# Side-chain swaps in a minibinder against a DUF1488 family protein

Target, a Lichenihabitantaceae DUF1488 family protein or one domain of it: MPLTHIDEPGEVDAFGVRFTMEERGHRVRCHVFRSAITATADRRAASDADLLEMFQACRGVLERHASSLYDAGHRNPWIEAIVIRT

Starting minibinder, 64 residues: MDFKKYEKQIDSMNKEEVRDYLEKLLAFVRRNGFKKHEKEIIKILKRAYKKDPKLVERFIEFIQ

Structure prediction before any mutation:
Amino acid sequence: MPLTHIDEPGEVDAFGVRFTMEERGHRVRCHVFRSAITATADRRAASDADLLEMFQACRGVLERHASSLYDAGHRNPWIEAIVIRT
Amino acid sequence: MDFKKYEKQIDSMNKEEVRDYLEKLLAFVRRNGFKKHEKEIIKILKRAYKKDPKLVERFIEFIQ
Repeated sequence: MPLTHIDEPGEVDAFGVRFTMEERGHRVRCHVFRSAITATADRRAASDADLLEMFQACRGVLERHASSLYDAGHRNPWIEAIVIRT
Repeated sequence: MDFKKYEKQIDSMNKEEVRDYLEKLLAFVRRNGFKKHEKEIIKILKRAYKKDPKLVERFIEFIQ
């Protein structure tokens, strides 16, 4: 089953952005690495606040990748830069 | 992952470079497990701890 969007903000942590999606009402914790966000937005982040803004702007694309990883068996998807570029 | 090469290079890295490297290490650990390369990873974390203790503490939280 694919993951669906939850209208909750992401949270910046040491290695990227943590965000929540859901499967039939069950919350699923997802992560995206900093390098995956910068690869998607095609620029560097100037700050953690900028990184979060970049995440929110690219969220649709990133959530689609998280859903694909979940369908492939990753119970808590972590989006890497390799996934974006491949 | 060339653990031996990066073990020495960490001493010359700034905090941003250490974060970039630990990000790659975290991705590697999530794919392969911590236990497989435990000794090498611990050596790297000990050196990184001298550069950015809080970052290493966050790394450890993610590998549990």

The target site centred on three aromatic residues, Phe15 and Trp78 in loops and Phe33 on a strand. Around them lay Asp13, Ala14, Arg18, Arg34, Ser35, Arg44 and Glu80. The binder met this surface with helices 2 and 4. All structures and binding outcomes described here were computed, and none was measured.

## Phe62→Leu

Upon Phe62→Leu, the complex was predicted to form more readily than with the starting design. In binder helix 4, Phe62 had rested against target Asp13, Phe15 and Trp78, and leucine kept only the two aromatic contacts. Binder Arg58 gained a salt bridge to Asp13, although it also approached the like-charged target Arg18. The smaller side chain may have made room for that bridge. The swap was carried forward.

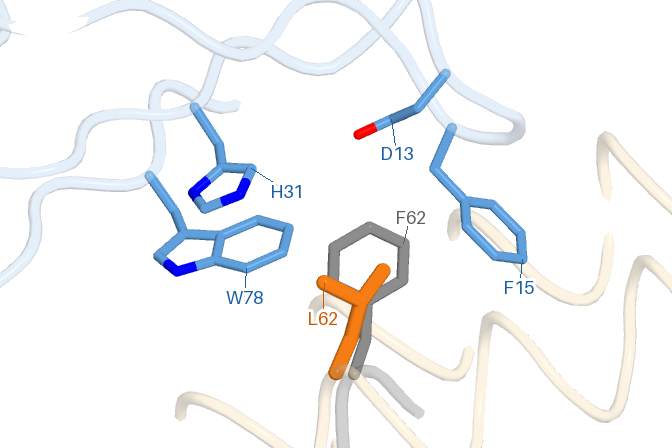
Phe62→Leu beside target Asp13, Phe15, His31 and Trp78, with the old side chain gray, the new one orange and target residues blue. Dashes in these pictures mark polar contacts in a single prediction; the text goes by what most predictions agree on, which may be fewer bonds.

## Arg19→Leu, Leu22→Ile and Leu62→Phe

In the models, this mutant looked like a far worse binder than the best design so far. In helix 2, Leu19 still touched target Arg34, now without charge repulsion, and Ile22 still met target Phe15. Phe62 regained its original contacts. Undoing the earlier gain probably contributed, but the contacts did not explain so large a loss, and no single swap could be blamed. All three were discarded.

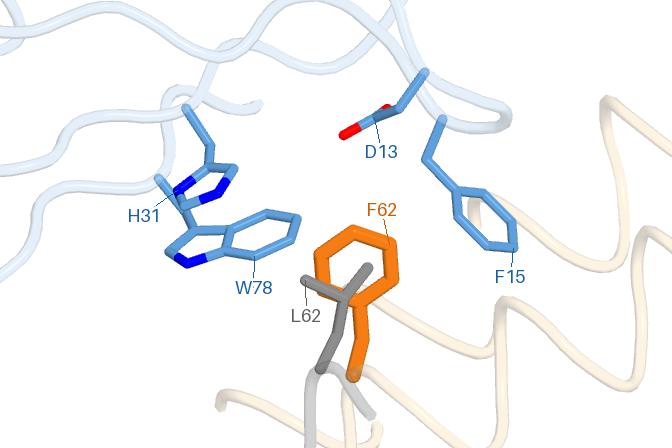
Leu62→Phe with target Asp13, Phe15, His31 and Trp78.

## Glu23→Leu

Glu23→Leu greatly weakened predicted binding. From helix 2, Glu23 had lain against target Phe33 and made hydrogen bonds to Ser35, including its backbone. The mutant could not be placed reliably on the target. A leucine side chain can cover a ring but cannot accept hydrogen bonds, which suggested that those bonds helped anchor the helix. Glu23 was retained.

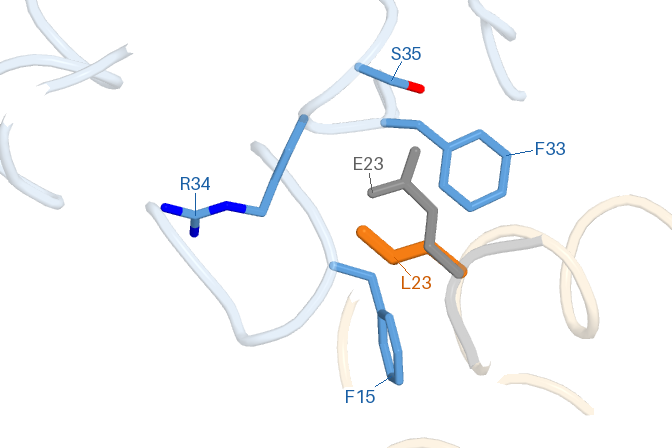
Glu23→Leu, superimposed on the earlier design's pose, near target Phe33, Arg34 and Ser35.

## Arg30→Val

The Arg30→Val mutant was expected to bind more tightly than the best design so far. Both side chains contacted target Trp78 from helix 2, while binder Arg58 shifted its packing from target Ala14 to Asp13. Compact, nonpolar valine may have covered the indole ring at less cost than a flexible, charged arginine. Val30 joined Leu62 in subsequent mutants.

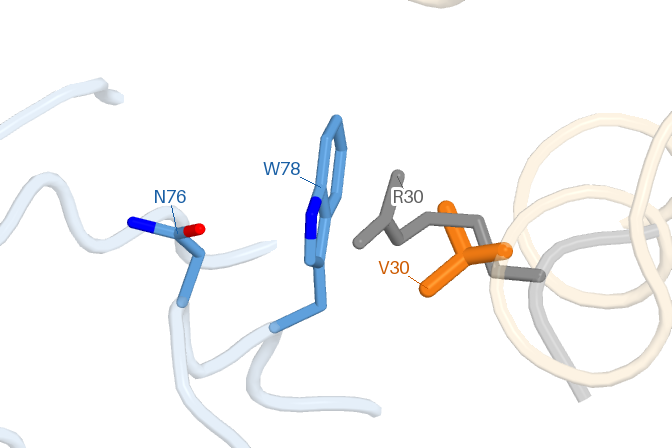
Arg30→Val next to target Asn76 and Trp78.

## Arg58→Asn

For the Arg58→Asn mutant, modelled binding persisted essentially unchanged. In helix 4, Arg58 had leaned on target Asp13 and Phe15. Asparagine instead touched target Ala14 and hydrogen-bonded to its backbone. One set of contacts apparently compensated for the other, and the swap was not adopted.

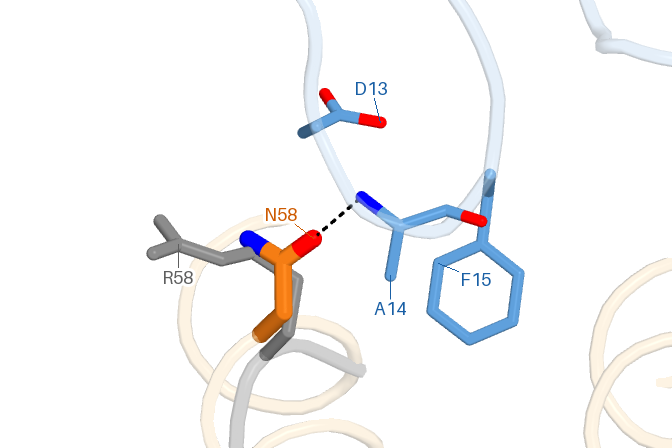
Arg58→Asn alongside target Asp13, Ala14 and Phe15.

## Arg19→Ala

Arg19→Ala was likely a wash for predicted binding. Binder Arg19 had packed against target Arg34, bringing two positive charges together, whereas alanine only grazed target Phe15. Relief from repulsion may have offset the lost packing. Arg19 stayed.

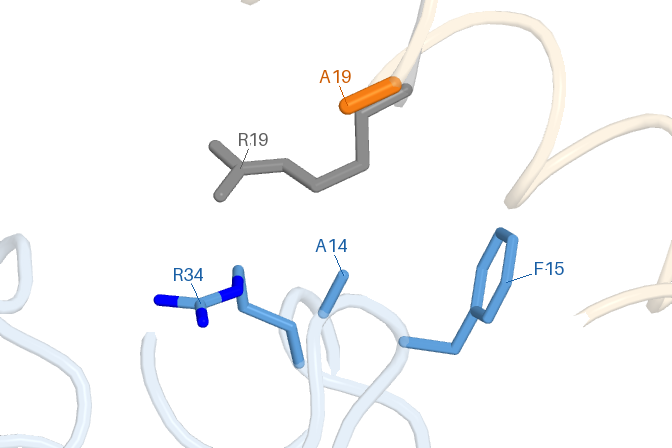
Arg19→Ala with target Ala14, Phe15 and Arg34.

## Leu55→Val

Upon Leu55→Val, the modelled complex formed about as readily as with the best design so far. Either residue reached target Phe15 from helix 4, so a shorter aliphatic side chain seemed sufficient. Leu55 was left in place.

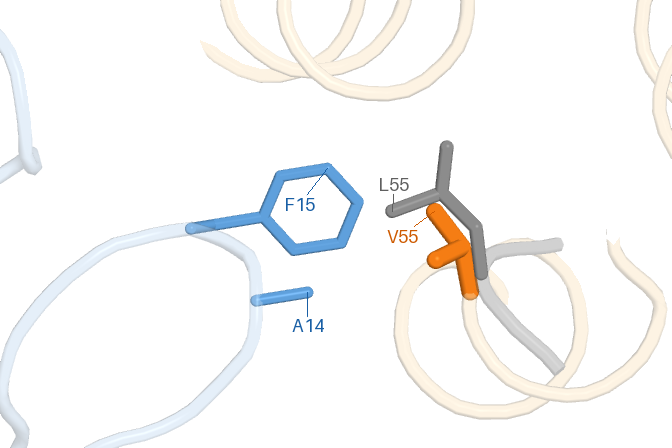
Leu55→Val near target Ala14 and Phe15.

## Arg47→Lys

By computation, the Arg47→Lys mutant looked like neither a better nor a worse binder than the best design so far. This helix 3 position had no lasting target contact with either residue. The salt bridge between binder Glu16 and target Arg44, seen in the starting design, reappeared without evident benefit. The swap was set aside.

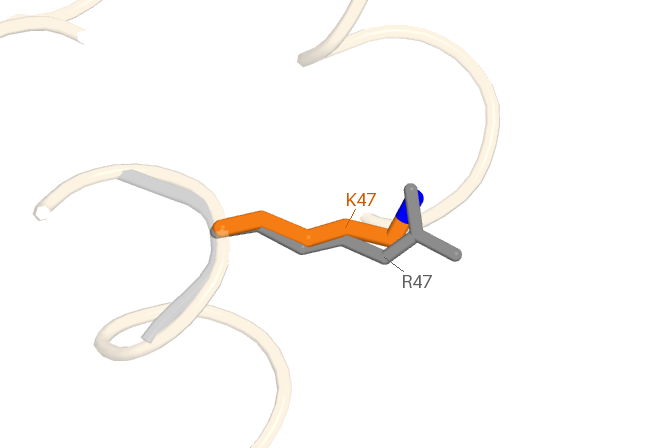
Arg47→Lys, with no target residue close enough to draw.

## Tyr6→Ala

Tyr6→Ala left predicted binding about the same. Neither side chain consistently reached the target from helix 1, which probably explained why removing a large ring mattered so little. Tyr6 was kept.

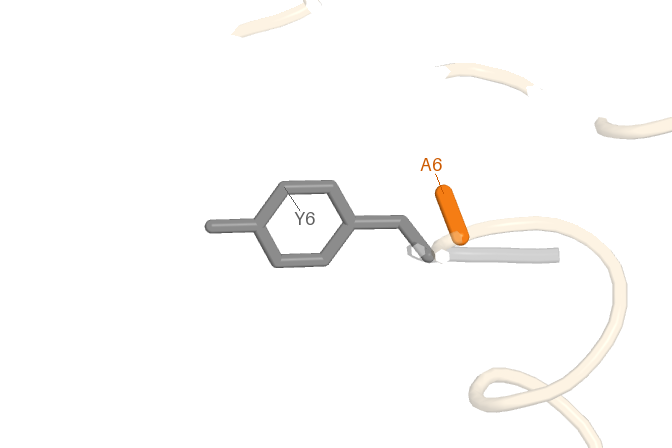
Tyr6→Ala, with no target residue within drawing range.

## Phe59→His

The Phe59→His mutant was expected to bind far less tightly than the best design so far. Phe59, in helix 4, had sat against target Phe15, and with histidine no dependable binding arrangement emerged. The smaller, more polar ring probably suited this hydrophobic contact poorly. The swap was rejected.

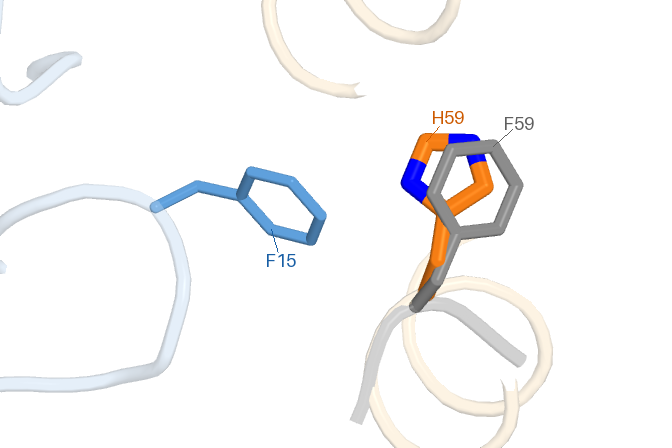
Phe59→His beside target Phe15.

## Arg19→Tyr, Glu23→Ile and Arg31→Glu

For this mutant, computed binding deteriorated sharply. The three helix 2 residues had supplied packing against target Arg34, hydrogen bonds to Ser35 and a salt bridge to Glu80, respectively. After the swaps, the binder's position was uncertain. Losing Glu23 may have been enough, as with leucine, and Glu31 could also have repelled target Glu80, but the effects were not separable. None was retained.

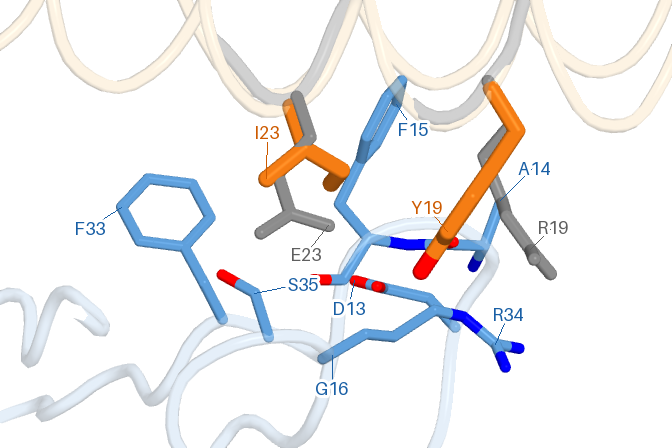
Glu23→Ile and Arg19→Tyr, overlaid on the earlier design's pose, near target Phe15, Phe33, Arg34 and Ser35.

## Glu23→Pro, Arg31→Asn and Arg58→Phe

This combination was likely a major setback for predicted binding. The mutant yielded no trustworthy complex. Proline removed the side chain that bonded to target Ser35 and may have distorted helix 2. Neutral Asn31 could not form the salt bridge to target Glu80, and Phe58 put a rigid ring where arginine had met target Asp13 and Phe15. Their individual contributions were unknown, and all were dropped.

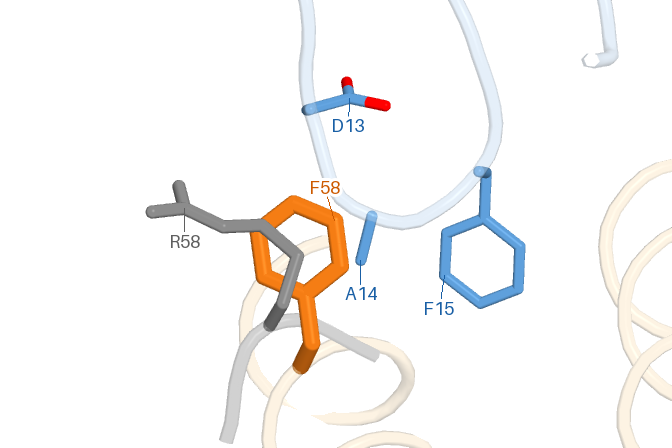
Arg58→Phe with target Asp13, Ala14 and Phe15.

## Arg19→Lys

Upon Arg19→Lys, the complex was predicted to form less readily. Lysine remained close to the positive charge of target Arg34 but no longer packed against it. It may thus have kept arginine's penalty without its benefit, whereas the tolerated alanine had shed both. Arg19 again stayed.

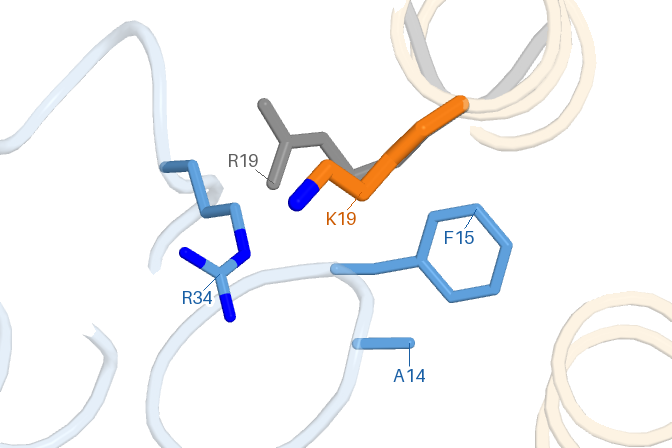
Arg19→Lys near target Ala14, Phe15 and Arg34.

## Leu26→Thr

In the models, the Leu26→Thr mutant looked like a much worse binder than the best design so far. From helix 2, Leu26 had spanned target Phe15, Phe33 and Trp78, but threonine missed Phe15. Binder Arg58 also moved from Phe15 to target Ala14, and binder Arg19 stopped packing against target Arg34. A regained salt bridge from binder Glu16 to target Arg44 did not compensate. Threonine was probably too short and polar for the centre of the aromatic patch, and Leu26 was retained.

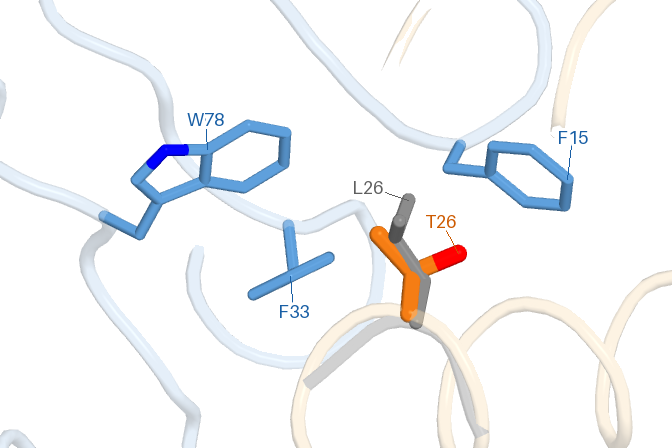
Leu26→Thr among target Phe15, Phe33 and Trp78.

## Tyr21→Ile, Leu55→Val and Arg58→Asn

Together, these swaps strengthened predicted binding. Position 21, in helix 2, made no stable target contact before or after. Val55 now touched target Ala14 as well as Phe15, while Asn58 exchanged arginine's contacts for packing and a backbone hydrogen bond at Ala14. Binder Glu61 gained a salt bridge to target Arg18.

Val55 and Asn58 had each been neutral alone. The gain could therefore have come from their joint fit against the target loop, an indirect effect of Ile21, or both. All three were carried forward.

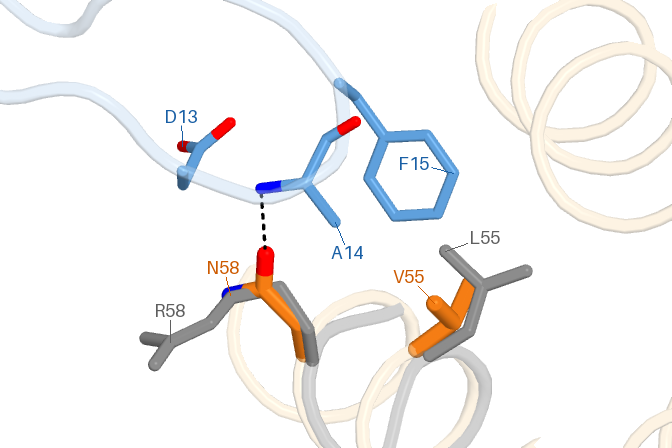
Arg58→Asn and Leu55→Val beside target Asp13, Ala14 and Phe15.

## Ile44→Val

For the Ile44→Val mutant, predicted binding stayed close to that of the best design so far. Neither residue engaged the target steadily from helix 3, and the binder apparently tolerated the slightly smaller side chain. Ile44 was kept.

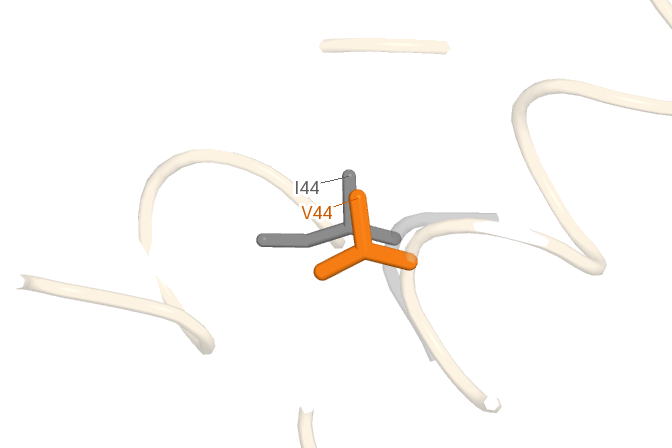
Ile44→Val, with no target residue near enough to show.

## The final design

The best design overall carried Tyr21→Ile, Arg30→Val, Leu55→Val, Arg58→Asn and Phe62→Leu. It was predicted to bind far better than the starting design, and its interface was modelled with confidence.

Final sequence: MDFKKYEKQIDSMNKEEVRDILEKLLAFVVRNGFKKHEKEIIKILKRAYKKDPKVVENFIELIQ

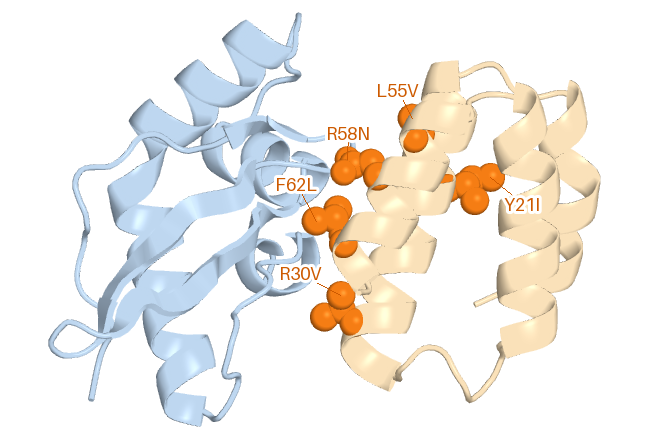
The whole final complex, with the target pale blue, the binder pale orange and side chains that differ from the start as orange spheres.

## What this target wants from a binder

The predictions favored nonpolar coverage of target Phe15, Phe33 and Trp78. Binder Leu26 reached all three rings, with Leu22 and Phe59 against Phe15 and Ala27 against Phe33. Modest aliphatic side chains suited the positions facing Trp78, where valine outperformed arginine at 30 and leucine outperformed phenylalanine at 62.

Among polar contacts, the predictions most clearly favored binder Glu23, hydrogen-bonded to target Ser35. Val55 and Asn58 at target Ala14 were favored only in combination, together with Ile21. Binder Glu16, Arg31 and Glu61 paired with target Arg44, Glu80 and Arg18, respectively, although no mutant isolated the value of these salt bridges.

The predictions argued against replacing Glu23, introducing polar residues such as threonine at 26 or histidine at 59, and placing lysine at 19 beside target Arg34. Single swaps away from the interface, at binder positions 6, 44 and 47, offered no predicted gain.